Scientist: A phenylalanine near the end of the target chain sits among several side chains of our 63-residue minibinder. The target is the HTH-type transcriptional regulator DdrOC from Clostridium.

Target sequence: MSKKLGLKIKQLRSEYGFKTGNKITQKDLADKLSISRSYLGDIESGRTPASDEIIHKLAKIFEIDESELLNLKYSDADDNISEGNNFMDDDLVIIERARKKMSEKDKEKMMNMLKAAFDEYFDD

Starting binder: SSYFKRRLWSHFIMYMSGENIDDVLSEVKSLINDLENSDDDSEENRRLLSVAKMLYDFLEERR

In silico complex, binder last:
């Protein structure tokens, strides 16, 4: 799904700035990819999927395994729709594992705190 | 997305992923201090502060 891929690319660009101490803009990354800022904007928003060539370049720039990006590009459609949230798959696994180790009382307290602060993530 | 909201979420995940509880307490205390010193008196920040304090107490009981 292009939205998941776009969000991951945006996340990687933001994280790169934190690791290097030098914030990089869409224009900075687009220049590194030899594409227009407008095209990168379309990629990050999910309007246009990044090409496999762009994914290869991104993996080199961010020093990650390109399979992480390719899996997002070619995965089946998913009903995960939280465009502004990057807490989905990895965090859900962590939460599920932790809940297995918690007493029923602690589970309830934890869920109440999470719902109080993050209601939009836990709408039923 | 709210900066304080992301910090609070990460503290829940730190605890649930098995990070050292004293390290998580230190991070939550820092967040509480920053929220209390923030000029932003929004309902969201007041709610985040309240939940951060609840998390701190929850962790202290399990230290």
């Amino acid at each position: 799904m292009s939205k998941k891929l776009g969000l991951k690319i945006k996340q990687l660009r933001s994280e790169y700035g934190f690791k290097t101490g030098n914030k990089i803009t869409q224009k900075d990354l687009a220049d590194k990819l030899s594409i227009s800022r407008s095209y990168l904007g379309d990629i990050e928003s999910g309007r246009t999927p990044a090409s496999d060539e762009i994914i290869h370049k991104l993996a080199k720039i961010f020093e990650i395994d390109e399979s992480e990006l390719l899996n997002l590009k070619y995965s089946d459609a998913d009903d995960n729709i939280s465009e502004g949230n990057n807490f989905m798959d990895d965090d859900l696994v962590i939460i599920e594992r932790a809940r297995k180790k918690m007493s029923e009382k602690d589970k309830e307290k934890m869920m109440n705190m999470l719902k109080a602060a993050f209601d939009e993530y836990f709408d039923d | 997305s709210s900066y304080f909201k992301r910090r609070l979420w990460s503290h829940f995940i730190m605890y649930m992923s098995g990070e050292n509880i004293d390290d998580v307490l230190s991070e939550v205390k820092s967040l509480i201090n920053d929220l209390e010193n923030s000029d932003d008196d929004s309902e969201e920040n007041r709610r985040l502060l309240s939940v951060a304090k609840m998390l701190y107490d929850f962790l202290e009981e399990r230290r």

Colleague: That is target Phe118, which meets Lys5, Leu8, Trp9 and Phe12 on the binder's first helix. These structures are models, so every effect on binding is predicted, not measured.

Scientist: The opening round swaps binder Met16 to Leu. The methionine, on helix 1, rests against target Ile95, Ala98 and Met110. What happens?

Colleague: It comes out about level in the prediction, so the parent sequence, our best so far, stays. The pose shifts, but leucine keeps those partners, suggesting that either hydrophobic side chain fits.

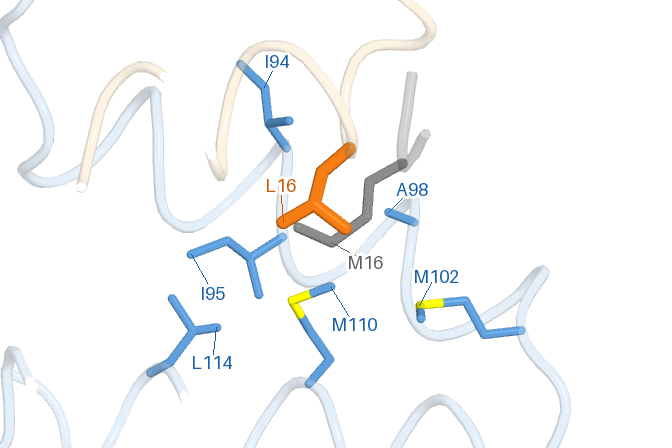
Met16 to Leu near target Ile95, Ala98 and Met110, with the old side chain gray, the new one orange and target residues blue. In every panel, a dashed line is a polar contact in that particular model; a bond that most other predictions lack is treated as absent in the text.

Scientist: And Ile13 to Met? One turn earlier, this isoleucine touches target Asp91, Ile94 and Ile95.

Colleague: Again roughly a tie, and Ile13 stays. The binder shifts, with methionine retaining target Asp91 and Ile95 but leaving Ile94.

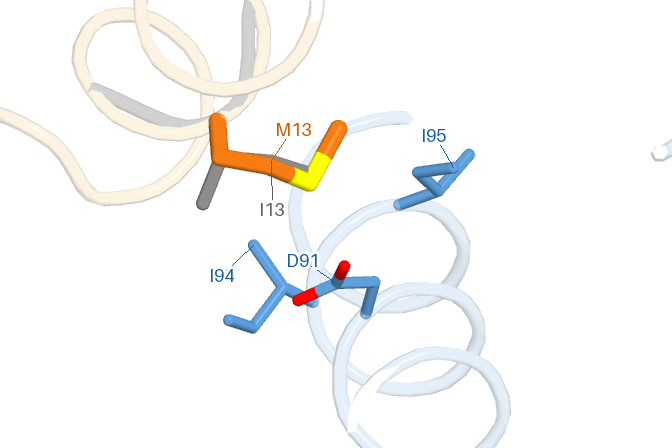
Ile13 to Met near target Asp91, Ile94 and Ile95, with the old binder overlaid on the new pose.

Scientist: What about Leu8 to Phe, where helix 1 leans on target Phe118?

Colleague: That comes out behind in the prediction. The ring adds target Ala117, but the pose moves: binder Phe12 loses target Met113 and Phe118, and binder Trp9 loses target Tyr121. The extra bulk probably displaces its neighbors.

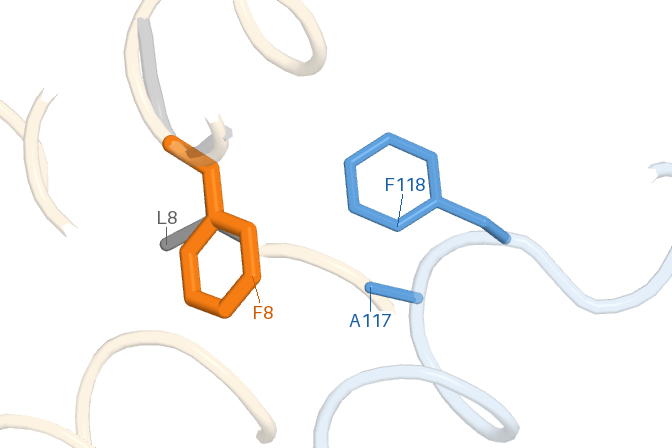
Leu8 to Phe beside target Ala117 and Phe118.

Scientist: Next is Glu19 to Ala, at a binder loop position with no stable target contact.

Colleague: This swap comes out ahead and enters the parent sequence. Alanine meets target Tyr39. In the shifted pose, binder Met14 reaches target Pro49 and binder Ser17 hydrogen-bonds to target Thr48, though binder Met16 leaves target Met110. A small, uncharged residue may let the loop settle closer.

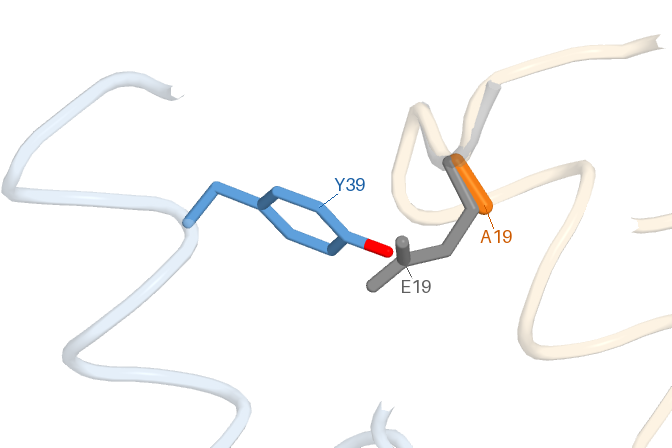
Glu19 to Ala beside target Tyr39.

Scientist: How does Tyr3 to Glu fare? Early in helix 1, the tyrosine only grazes target Tyr74 and Asp76.

Colleague: The prediction puts it behind. Glutamate brushes target Asp52, so charge repulsion is possible, but such faint contacts explain little.

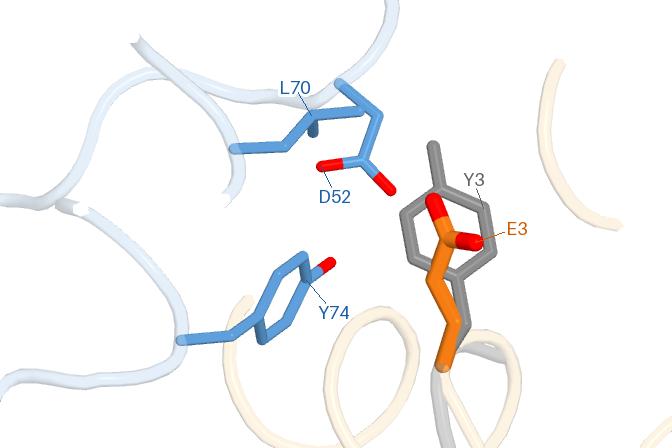
Tyr3 to Glu with target Asp52, Leu70 and Tyr74.

Scientist: Take Ile13 to Leu. The isoleucine now touches target Thr48 as well as Asp91, Ile94 and Ile95.

Colleague: It comes out behind. Of those, leucine keeps only Asp91, and binder Ser17 loses its hydrogen bond to target Thr48. The two side chains are the same size, so the position of the branch probably matters.

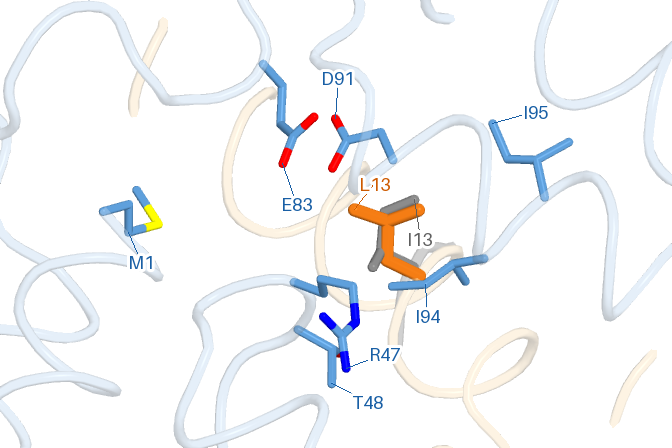
Ile13 to Leu among target Thr48, Asp91, Ile94 and Ile95.

Scientist: What does Leu8 to Tyr do, with the leucine still against target Phe118?

Colleague: It falls far behind in the prediction. Like phenylalanine, tyrosine adds target Ala117 while the pose moves and binder Trp9 and Phe12 shed the same contacts. An aromatic ring seems too bulky here.

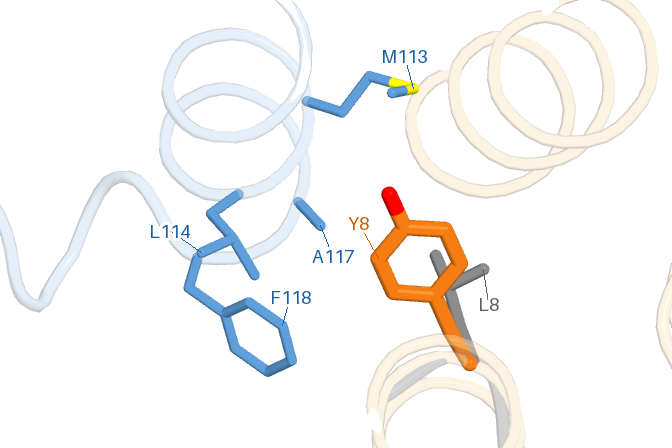
Leu8 to Tyr near target Met113, Leu114, Ala117 and Phe118.

Scientist: On binder helix 2 comes Glu27 to Tyr. The glutamate forms a salt bridge with target Lys73 and hydrogen-bonds to the backbone of target Asp52, despite their like charges.

Colleague: Tyrosine comes out behind. It finds no lasting partner, and as the binder moves, its Met14 leaves target Pro49 and Ser51. The polar links presumably helped position the binder.

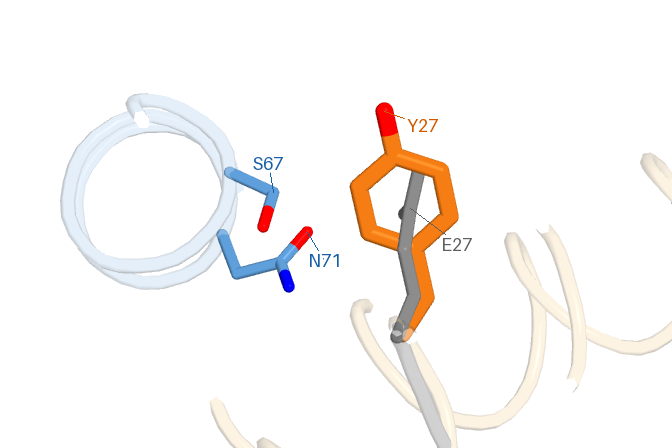
Glu27 to Tyr with target Ser67 and Asn71.

Scientist: And Arg6 to Met? This helix 1 arginine has a salt bridge to target Asp79.

Colleague: That lands behind the parent sequence. Methionine finds target Tyr74 and Phe87, but the pose changes and binder Met14 again loses target Pro49 and Ser51. The new packing apparently cannot replace the charge pair.

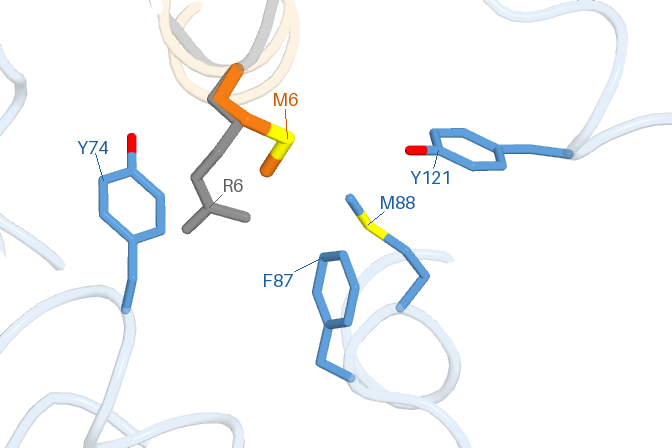
Arg6 to Met near target Tyr74 and Phe87.

Scientist: What of Ser10 to Trp, where helix 1 just skims target Pro49?

Colleague: In the prediction it comes out behind. Tryptophan still only skims the proline, while binder Trp9, Ile13 and Met14 lose target Leu114, Thr48 and Pro49, respectively. The binder probably shifts to make room for the ring.

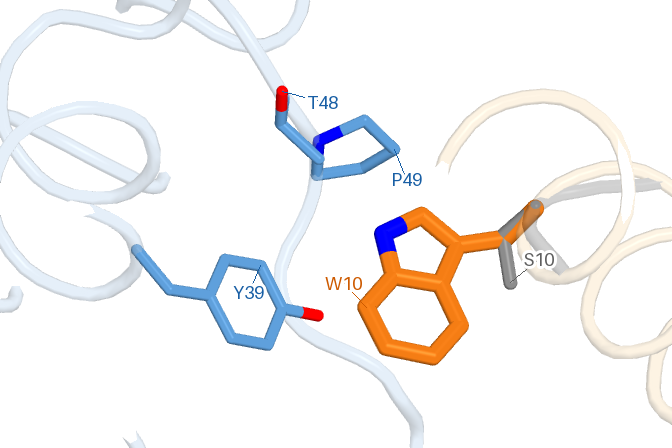
Ser10 to Trp near target Tyr39, Thr48 and Pro49.

Scientist: Ile13 to Met returns, now alongside Ala19. The isoleucine's target partners remain Thr48, Asp91, Ile94 and Ile95.

Colleague: This time it comes out ahead and is carried forward. Methionine keeps all but Thr48, which now hydrogen-bonds to the backbone of binder Met14 instead of to binder Ser17. Binder Ser10 also settles against target Pro49. An unbranched chain may suit the pose adopted with Ala19, which would explain both the earlier tie and leucine's result.

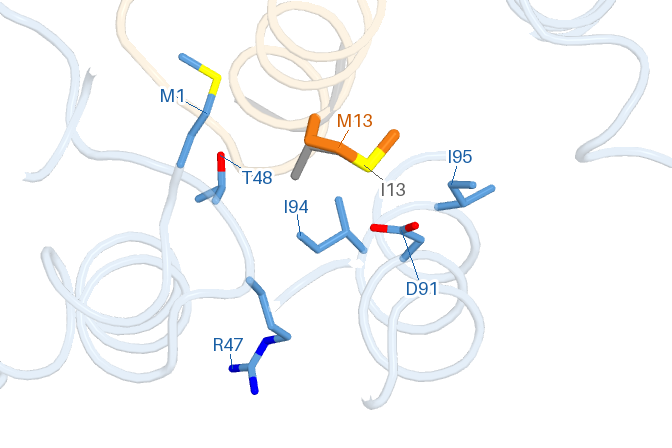
Ile13 to Met among target Thr48, Asp91, Ile94 and Ile95.

Scientist: How about Asn20 to Pro? This binder loop residue has no consistent target partner.

Colleague: Proline comes out ahead in the prediction and joins the parent sequence. It lies against target Ile35 and Tyr39, while binder Tyr3 and Arg6 trade target Asp76 for Ala77. Its ring supplies nonpolar surface and may stiffen the loop.

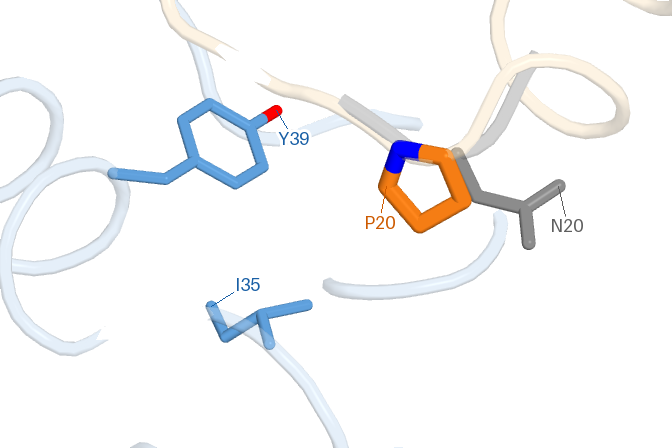
Asn20 to Pro beside target Ile35 and Tyr39.

Scientist: On this parent sequence, what does Leu8 to Phe give? The leucine's partner is still target Phe118.

Colleague: It comes out far behind. The ring again adds target Ala117, but binder Trp9 loses target Tyr121, and binder Arg6 loses its packing against target Ala77 and Ile81. Crowding remains the likely cause.

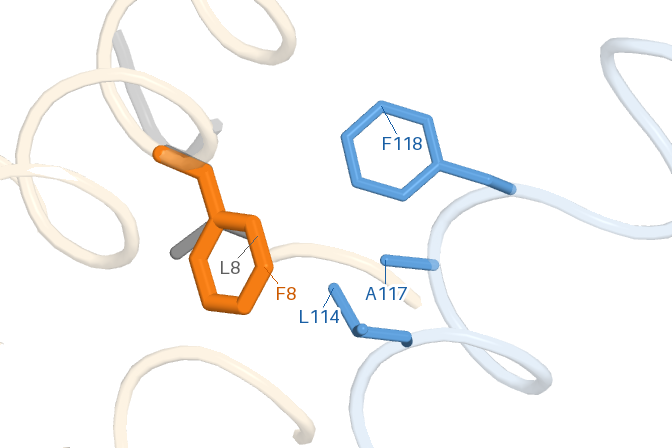
Leu8 to Phe near target Leu114, Ala117 and Phe118.

Scientist: Consider Asp23 to Thr on helix 2. The aspartate hydrogen-bonds to target Ser51 and touches target Glu53.

Colleague: The prediction leaves it far behind. Threonine makes only glancing contact with target Tyr39 and Ser51, and binder Arg6 loses its hydrogen bond to target Ala77. A hydroxyl seems a poor substitute for this carboxylate.

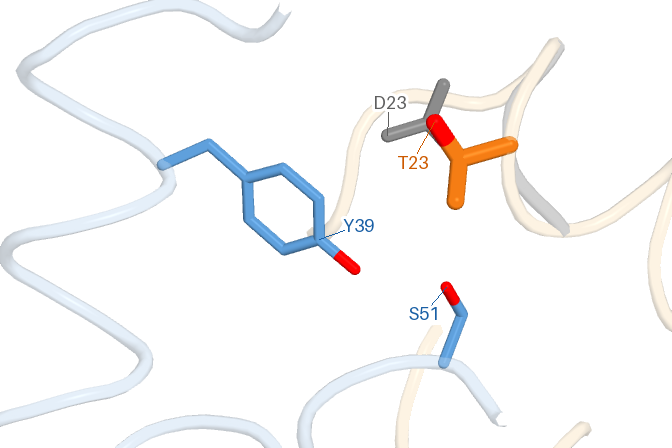
Asp23 to Thr near target Tyr39 and Ser51.

Scientist: And Glu27 to Lys? The glutamate still engages target Lys73 and the Asp52 backbone.

Colleague: It comes out behind by a wide margin. Lysine holds no steady contact, and the pose shifts. As with tyrosine, both links vanish, and repulsion from target Lys73 may add to the cost.

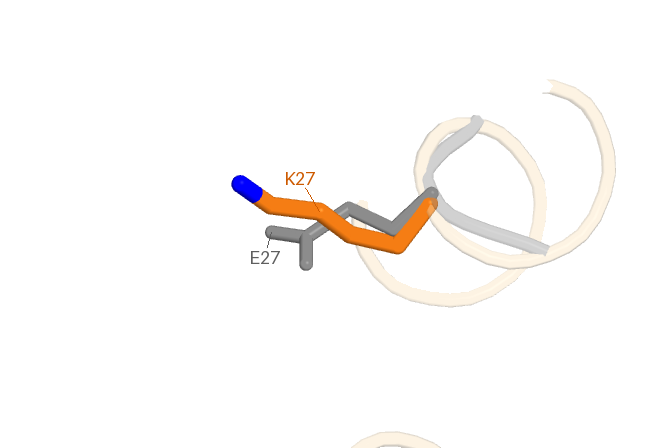
Glu27 to Lys, with no target residue close enough to draw.

Scientist: What about Trp9 to Arg? On helix 1, the tryptophan spans target Asp91, Leu114, Phe118 and Tyr121.

Colleague: The two come out about even, so Trp9 stays. Arginine lies along target Phe87 and Phe118 and forms a salt bridge with Asp91, which may offset the lost ring contacts.

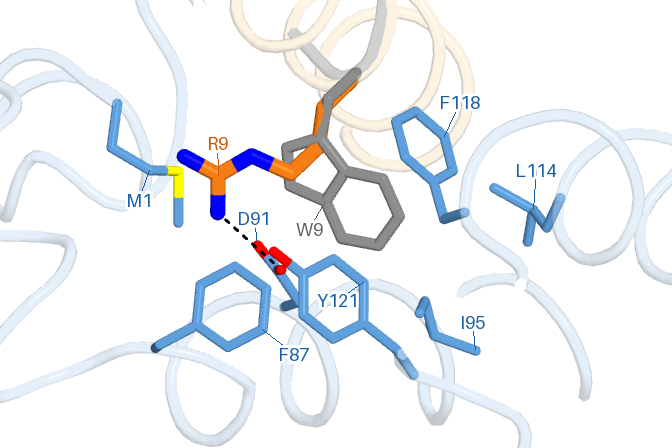
Trp9 to Arg among target Phe87, Asp91, Leu114, Phe118 and Tyr121.

Scientist: And Leu55 to Phe, where binder helix 3 meets target Met113?

Colleague: That comes out behind in the prediction. Phenylalanine keeps the same partner, so local contacts don't explain it. Farther away, target Ala77 loses its contact with binder Tyr3 and its hydrogen bond with binder Arg6.

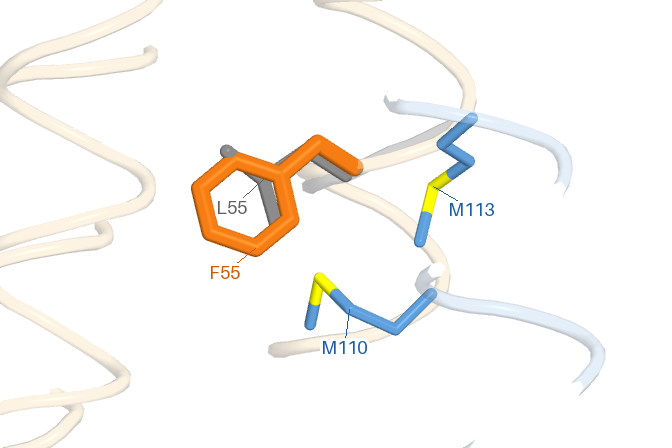
Leu55 to Phe near target Met110 and Met113.

Scientist: Which design is best overall?

Colleague: The one carrying Ile13 to Met, Glu19 to Ala and Asn20 to Pro. It comes out far ahead of the start in the prediction, with a confidently modeled interface.

Final binder: SSYFKRRLWSHFMMYMSGAPIDDVLSEVKSLINDLENSDDDSEENRRLLSVAKMLYDFLEERR

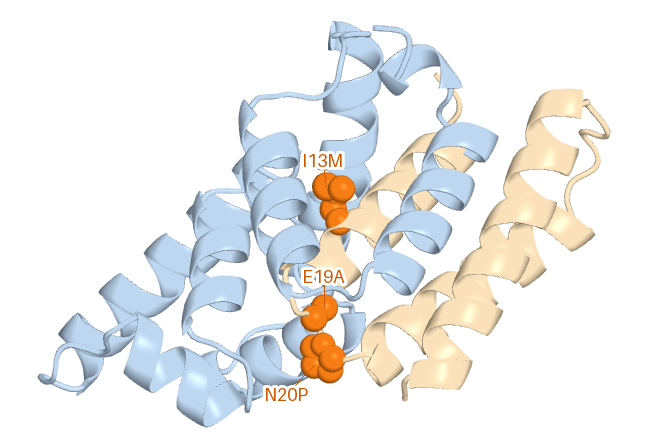
The final complex, with the target pale blue, the binder pale orange and side chains that differ from the start as orange spheres.

Scientist: So what does this target want from a binder?

Colleague: The predictions favor a hydrophobic center. Binder Leu8, Trp9 and Phe12 surround target Phe118, binder Met13 and Met16 cover target Ile95, and binder Val51, Met54, Leu55 and Phe58 meet target Met113. Leucine at binder position 16 and arginine at 9 appear tolerated, while methionine's advantage at 13 depends on the surrounding sequence.

Around that center, they favor compact binder Ala19 and Pro20 against target Tyr39, plus polar anchors: binder Asp23 for target Ser51, binder Glu27 for target Lys73, and binder Arg6 for target Ala77 and Asp78. They disfavor removing those charges, leucine at binder position 13, glutamate at 3, and aromatic bulk at 10, 55 and especially 8.